# Design review: a minibinder for an MGMT family protein

The target is an MGMT family protein from Hyphomicrobiales.

Target sequence: MASEQTERMVRLLAYVARNKATITYGEFAGIVGGMIARGAGQKLTKELAPHCREQGLPPLWALVVNAGTGQSSDPEVTPADLAHCYSFKWKAPQD

Starting binder sequence: SEEEKEKKKAIKKLKKALRKLLKDIRKGKISIDELEKALIRIKDKFGPPILRYGIYDELPPEQQKLIRLMFRIVAEGYPVPPN

Predicted complex (target, then binder):
């Protein structure tokens, strides 16, 4: 059901989450492709967030931050969202 | 000079490696573990030349973004290039 771009977003952000890191909007857009940095927020809201909720994934959009502030542009993002991403059991090594 | 030849070789090899990695990411052919291994390999091979020759600025924007992520996640002890 998810587009190739949505799958790329999840895979990249899961990697970022597994390493307890963040990624800027510019980095996210440039690596995923098919969007510019200013359009990344819409992709996160319109594509990624529904996908994460549907699949039972943590709020991966919380990991995407402004370079200058180090914080998400989404005012609804909280430290608990980051903690959820960081504590989630991303792919087991045996798999 | 010999140093300039080495810089050009490093830039060419790095661009090739980053171009391939970006294509693999976008085609969905790379797992999280494979992405990590690829970034570690790039850090190990190209980290010193990137720092020594300042070749970050020679890279296309999308490759610069991948290098910034690499330095943040896998390049322990390397300064992250300014944006």

All structures and binding outcomes described here were computed, and none was measured.

## 1. L22M+R26K+L39Q

Binder L22 rested against target I31, and binder L39 against target Y15. Binder R26 lay along target R8, with hydrogen bonds to R8 and to the backbone of target G30 and I31. In this mutant, the predicted interaction with the target was greatly weakened. No reliable pose emerged. Lysine offers fewer hydrogen-bond donors than arginine, and glutamine is a polar replacement for a ring-packing leucine, so either may have contributed.

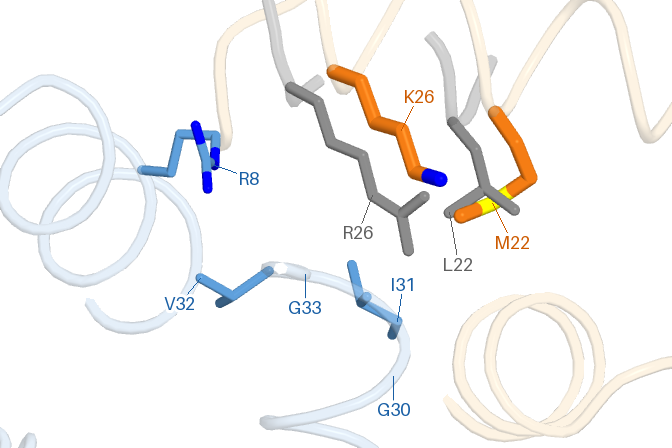
Binder R26K and L22M beside target R8, G30 and I31, with old side chains in gray, new ones in orange and target residues in blue. In every panel, a dashed line is a polar contact in that particular model; the text goes by what most predictions agree on, which may be fewer bonds.

## 2. R26Q+G28L+R72H

Besides R26, this mutant changed binder G28, a loop residue that grazed target R11, and R72, which formed a salt bridge with target E27. The combination was expected to weaken binding severely. The binder could not be placed with confidence. Histidine is short and mostly neutral, so loss of the salt bridge was a plausible cause.

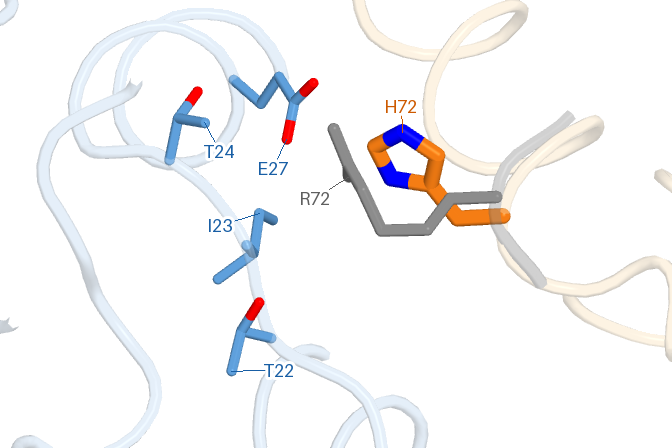
Binder R72H near target T22, I23 and E27.

## 3. L22Q+R26V+L69E

All three original residues touched target I31, and binder L69 also packed against target I23. The sequence containing these mutations was predicted to bind more loosely. Its pose was uncertain. Two leucines had become polar beside a hydrophobic patch, and valine has no side-chain donor for the target backbone, either of which could have been costly.

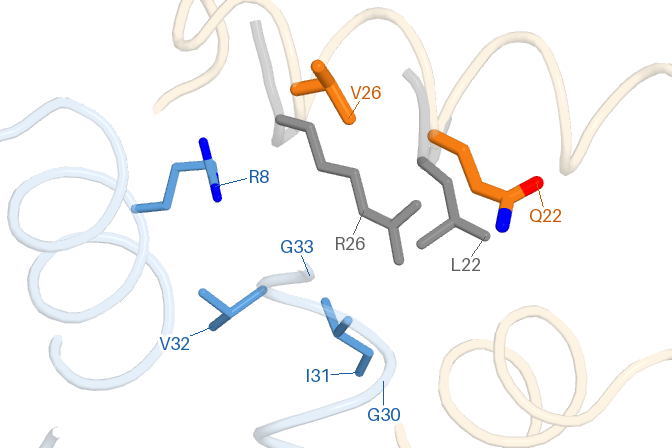
Binder R26V and L22Q near target R8, G30 and I31.

## 4. I30L+I32L+V74A

Binder I30 made a backbone hydrogen bond to target R11, I32 packed against target A14, Y15 and R18, and V74 brushed target Y15. Swapped into the parent sequence, these mutations sharply impaired modelled binding. No dependable complex was obtained, and the original contacts did not explain so large a loss from such conservative substitutions.

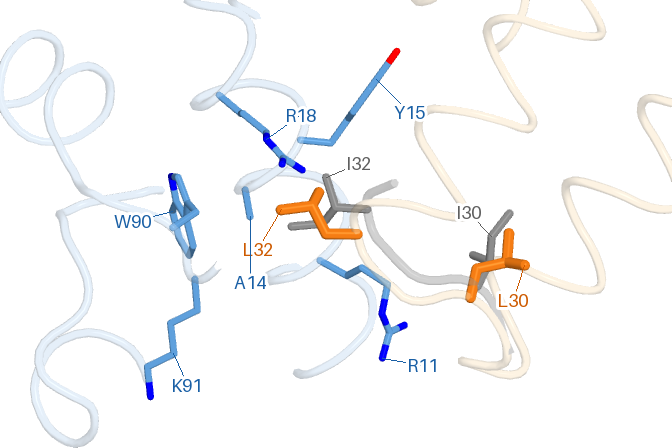
Binder I32L and I30L with target R11, A14, Y15 and R18.

## 5. R26K+E36D+L39Y

Along with R26, two residues in the binder's second helix changed. E36 and L39 both lay against target Y15, and E36 also paired with target R18. The mutant was predicted to be a major setback. It had no well-defined pose. Aspartate may have been too short to serve both Y15 and R18, or tyrosine too bulky beside the target's ring.

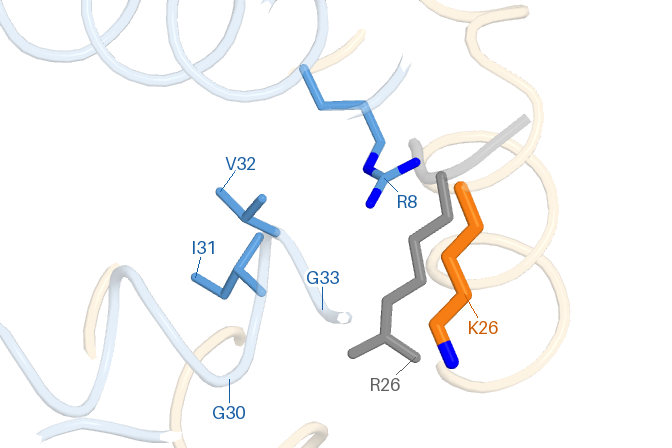
Binder R26K beside target R8, G30 and I31.

## 6. I30H+D33T

Binder I30 bonded to target R11 through the backbone, while D33 formed a salt bridge with target R18. With I30H+D33T, the computed interaction was much weaker. The binder's position was unresolved. A backbone bond can survive a change of side chain, so removing the charge that faced R18 seemed the likelier cause.

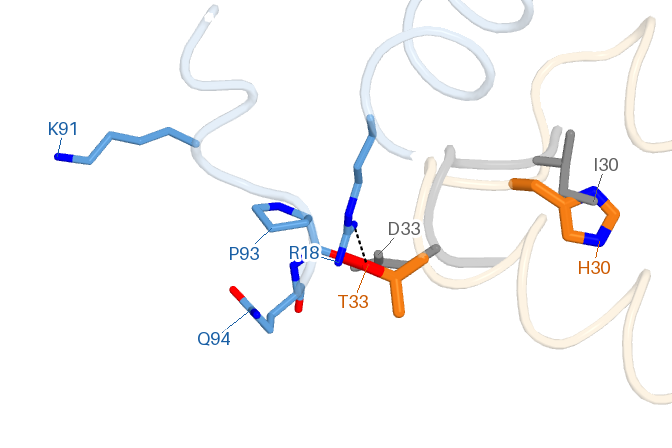
Binder D33T and I30H with target R18, K91 and P93.

## 7. L69F+I73F+V74L

These mutations enlarged three side chains in the binder's third helix. L69 contacted target I23 and I31, I73 sat among target Y15, V16, N19 and A21, and V74 just reached Y15. The set was expected to weaken binding substantially. No convincing pose was found, perhaps because this part of the target lacked room for the added bulk.

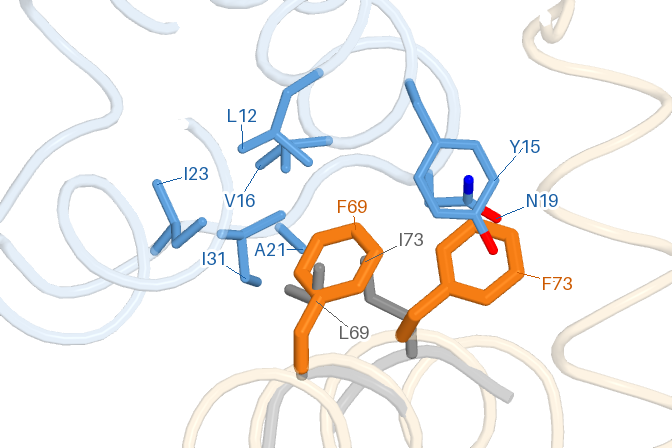
Binder I73F and L69F near target Y15, V16, N19, I23 and I31.

## 8. R26H+R72T

Two binder arginines were replaced: R26, which bonded to target R8, G30 and I31, and R72, which paired with target E27. The resulting sequence was predicted to bind far more loosely. Its placement was unreliable. Threonine cannot form a salt bridge, and rigid histidine may not have reached the target backbone.

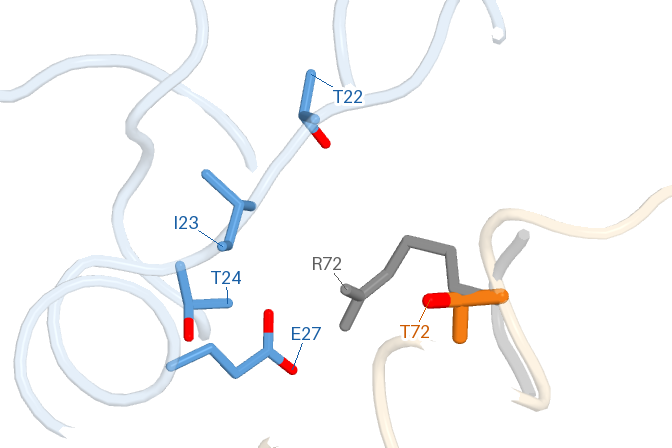
Binder R72T near target T22, T24 and E27.

## 9. G28L+K65G+I73A

Binder G28 made only glancing contact with target R11. K65 lay against target G26 and E27, and I73 against target Y15, V16, N19 and A21. Introduced into the parent sequence, these mutations greatly boosted predicted binding, and the mutant became the new parent.

Binder L28 now packed against target E4, E7, R8 and R11 and made a backbone hydrogen bond to R11. G65 only skimmed the target, while A73 kept Y15 and N19. Binder E62 gained contact with target G30, and binder L69 exchanged target I23 and I31 for Y15. Leucine probably suited the aliphatic stems of the charged target residues, and the smaller side chains may have let the third helix settle. No single mutation could be credited, and G28L had not been enough to rescue mutant 2.

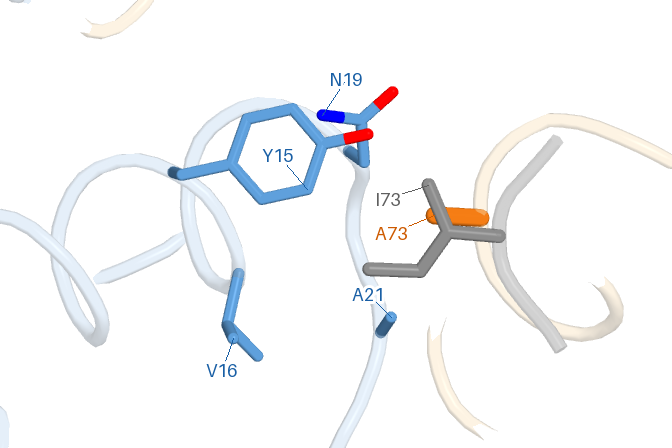
Binder I73A with target Y15, V16, N19 and A21.

## 10. R26Q+L35M+E36T

Binder R26 still bonded to target R8, G30 and I31. L35 and E36 packed against target Y15, with E36 also bridging to target R18. In this mutant, the modelled interaction was greatly weakened.

Q26 kept the hydrogen bonds and M35 stayed on Y15, but T36 lost the salt bridge and scarcely reached the ring. The pose shifted, separating binder I25 from target I31 and binder I32 from target A14, and breaking the bond from binder L28 to target R11. As with E36D, shortening the glutamate was a reasonable suspect.

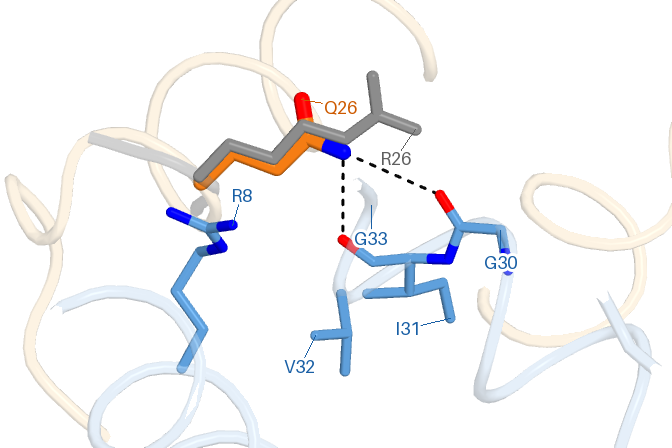
Binder R26Q beside target R8, G30 and I31.

## 11. E2K+R19Q+I32L

Binder E2 and R19 had no persistent target contacts, whereas I32 lay against target A14, Y15 and R18. These mutations were expected to weaken binding drastically. The binder adopted another pose, in which none of the three residues held a steady contact. The contacts did not reveal whether the leucine or the altered charges were responsible.

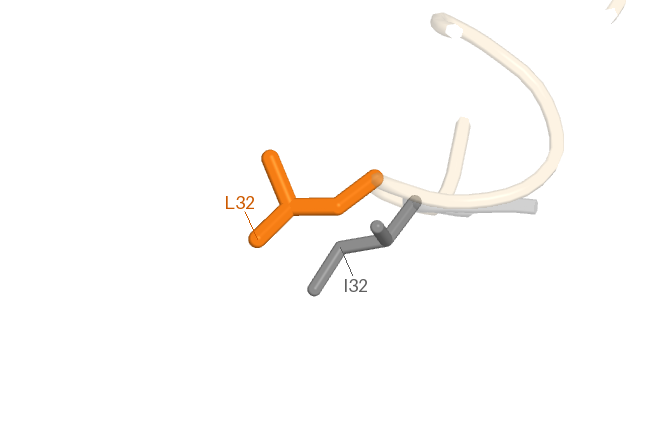
Binder I32L, with no target residue close enough to be drawn.

## 12. I32F+R68N+A73Y

Binder I32 and A73 both touched target Y15, and R68 packed against target E27 and formed a salt bridge with it. The sequence carrying this trio was predicted to bind much more loosely. It docked differently, with F32 and Y73 off the target and N68 grazing target G30 and I31. The two aromatic rings may have crowded Y15, while asparagine removed a charge that complemented E27.

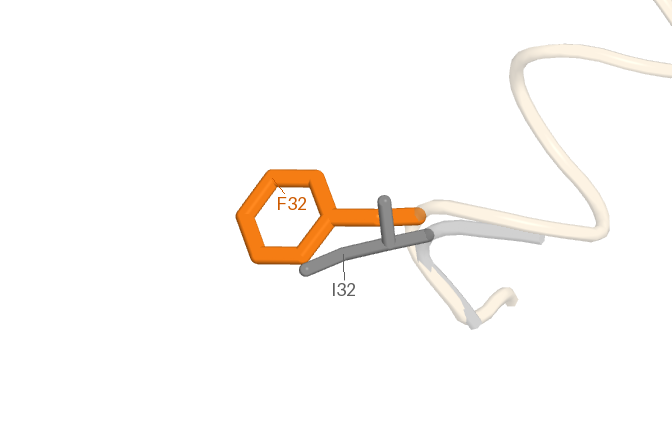
Binder I32F, shown without target residues because none lies close enough.

## 13. E62K+L66A

Binder E62 contacted target G30, and L66 packed against target I31. Placed in the parent sequence, the pair severely impaired computed binding. No trustworthy pose remained. Alanine probably left I31 less well covered, although the charge reversal at position 62 could also have mattered.

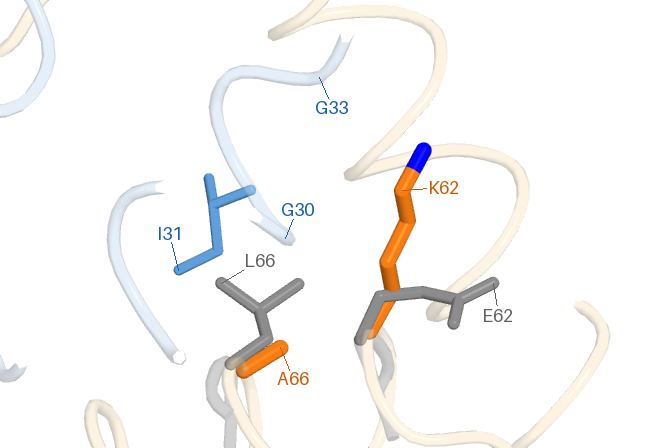
Binder E62K and L66A near target G30, I31 and G33.

## 14. R26K+I32F+E62D

Binder R26 held target R8, G30 and I31, I32 met target A14, Y15 and R18, and E62 touched target G30. The mutant was predicted to be a large step back. Its binding mode was uncertain. R26K and I32F had each appeared in unfavorable mutants before, which suggested poor hydrogen-bond geometry or excess bulk without isolating either.

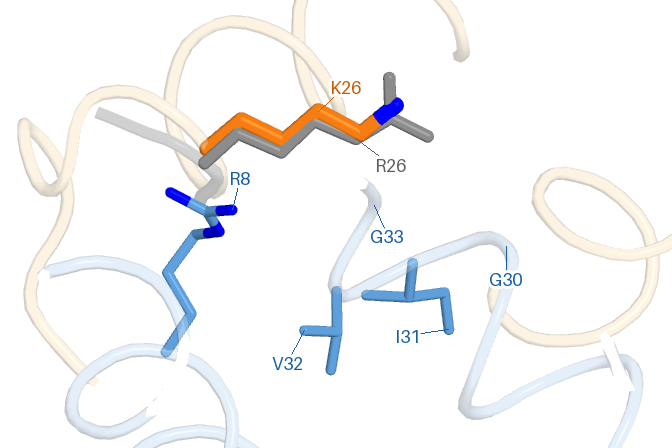
Binder R26K with target R8, G30, I31 and V32.

## 15. I25V+R68Q

Binder I25 packed against target I31, and R68 paired with target E27. With I25V+R68Q, the predicted interaction was much weaker. The binder moved to a different pose, where V25 had no lasting contact and Q68 hydrogen-bonded to the backbone of target G30. That bond apparently could not make up for the lost salt bridge and hydrophobic contact.

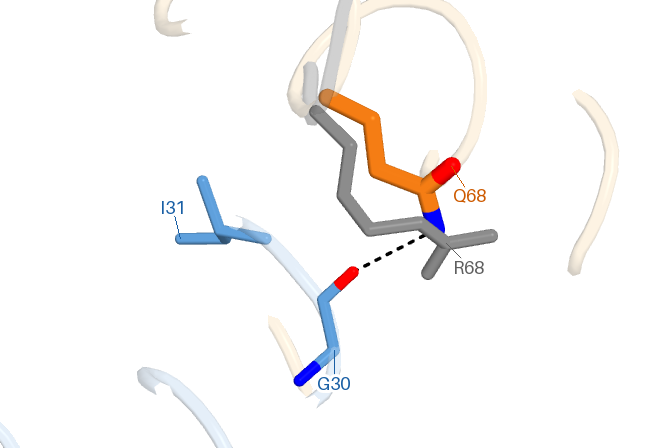
Binder R68Q near target G30 and I31.

## 16. I30F+A73V

Binder I30 made its backbone bond to target R11, and A73 touched target Y15 and N19. The pair was expected to improve binding, and it was carried into the parent sequence.

F30 and V73 kept the same partners, while binder L69 lost contact with target Y15. The contacts therefore did not explain the gain. Valine may have filled the space beside Y15 better than alanine, but its effect could not be separated from that of I30F.

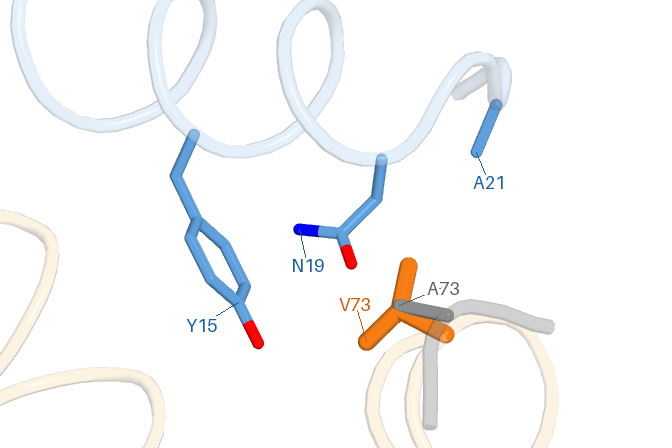
Binder A73V with target Y15, N19 and A21.

## 17. L28E+I32L+R68H

Binder L28 lay across target E4, E7, R8 and R11, I32 packed against target A14, Y15 and R18, and R68 paired with target E27. This sequence was predicted to bind far more loosely. No pose could be assigned with confidence. Glutamate gave up leucine's hydrophobic surface and may have been repelled by E4 and E7, while histidine was unlikely to maintain the bridge to E27.

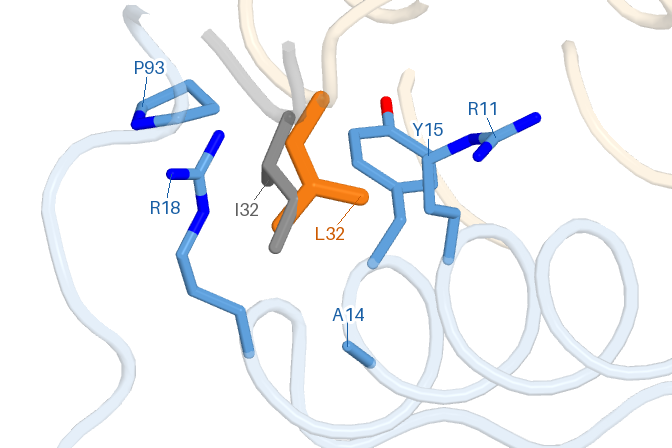
Binder I32L with target R11, A14, Y15 and R18.

## 18. R26Q+F30L+I32L

Binder R26 bonded to target R8, G30 and I31, F30 to target R11, and I32 packed against target A14, Y15 and R18. Swapped into the parent sequence, these mutations boosted modelled binding, and all three were kept.

Q26 retained the bonds to R8 and I31, lost the one to G30 and added packing against target V32. L30 preserved the backbone bond to R11. L32 extended its packing to R11 and gained a backbone hydrogen bond to R18. Neutral glutamine may have sat more comfortably beside positively charged R8. However, Q26, L30 and L32 had all occurred in unfavorable mutants, so any benefit probably depended on the surrounding sequence. Here the binder's charged partners for R18 and E27 were intact, and L28 was present.

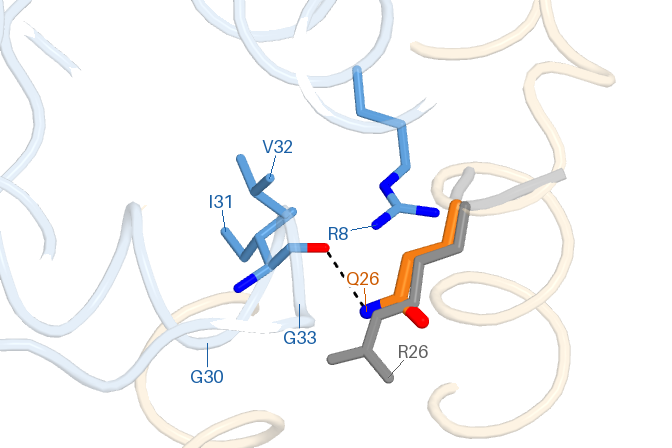
Binder R26Q with target R8, G30, I31 and V32.

## 19. L35M+R72H+V73A

Binder L35 and V73 packed against target Y15, and V73 also touched target N19. R72 paired with target E27 and hydrogen-bonded to the backbone of target T22. The mutant was predicted to be a setback, and the parent sequence was retained.

M35 stayed on Y15, but H72 only grazed N19 and A73 lost steady contact. Binder Q26, P61 and E62 gained contacts with target G30, G26 and I31, respectively, while binder I25, Q26 and N83 each lost one elsewhere. Because alanine at 73 had been compatible with the gain in mutant 9, losing R72 was the stronger suspect.

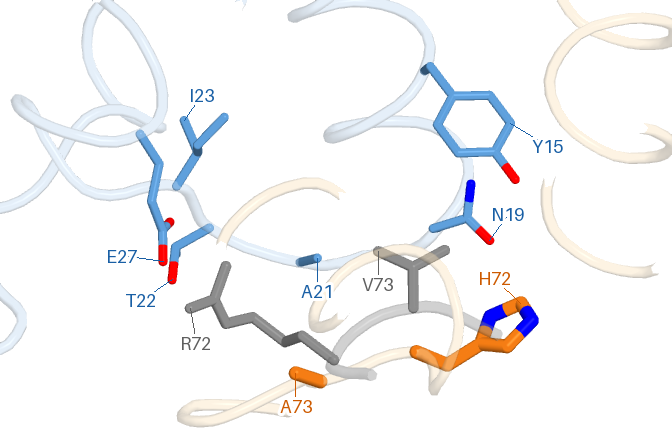
Binder R72H and V73A near target Y15, N19, T22 and E27.

## The best design and what the target wants

Mutant 18 was the best design, with a confidently modelled interface and much stronger predicted binding than the start. It differed from the starting binder by R26Q+G28L+I30L+I32L+K65G+I73V.

Final binder sequence: SEEEKEKKKAIKKLKKALRKLLKDIQKLKLSLDELEKALIRIKDKFGPPILRYGIYDELPPEQQGLIRLMFRVVAEGYPVPPN

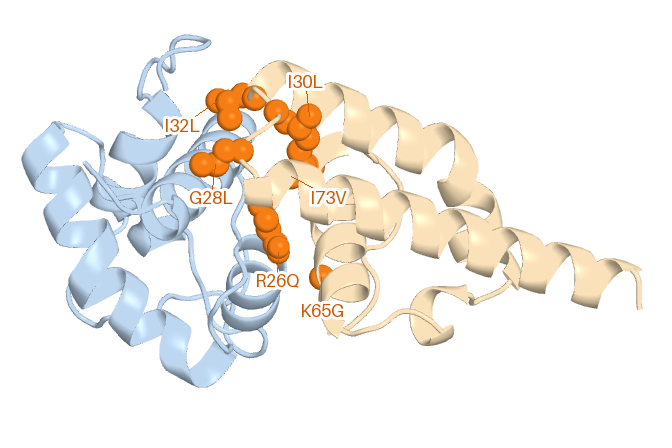
The final complex, with the target in pale blue, the binder in pale orange and side chains that differ from the start as orange spheres.

The predictions favored aliphatic cover for two target residues: I31, met by binder L22, I25 and L66, and Y15, met by binder L32, L35, L39 and V73. They also favored two sets of salt bridges, with binder D33 and E36 facing target R18, and binder R68 and R72 facing target E27. Every mutant that altered one of these four charged residues fared worse.

Near target R8 and R11, the preferred arrangement was a hydrogen-bonding glutamine at binder position 26, with arginine also workable, and leucine at 28. Position 30 bonded through the backbone and accommodated isoleucine, phenylalanine or leucine. Glycine was tolerated at 65, and E62 was retained against target G30.

The predictions argued against aromatic residues at binder positions 32 and 73, lysine at 26, shortened or neutralized salt-bridge partners, and smaller or more polar side chains against target I31. Every mutant combined several mutations, so these preferences remain inferences about combinations.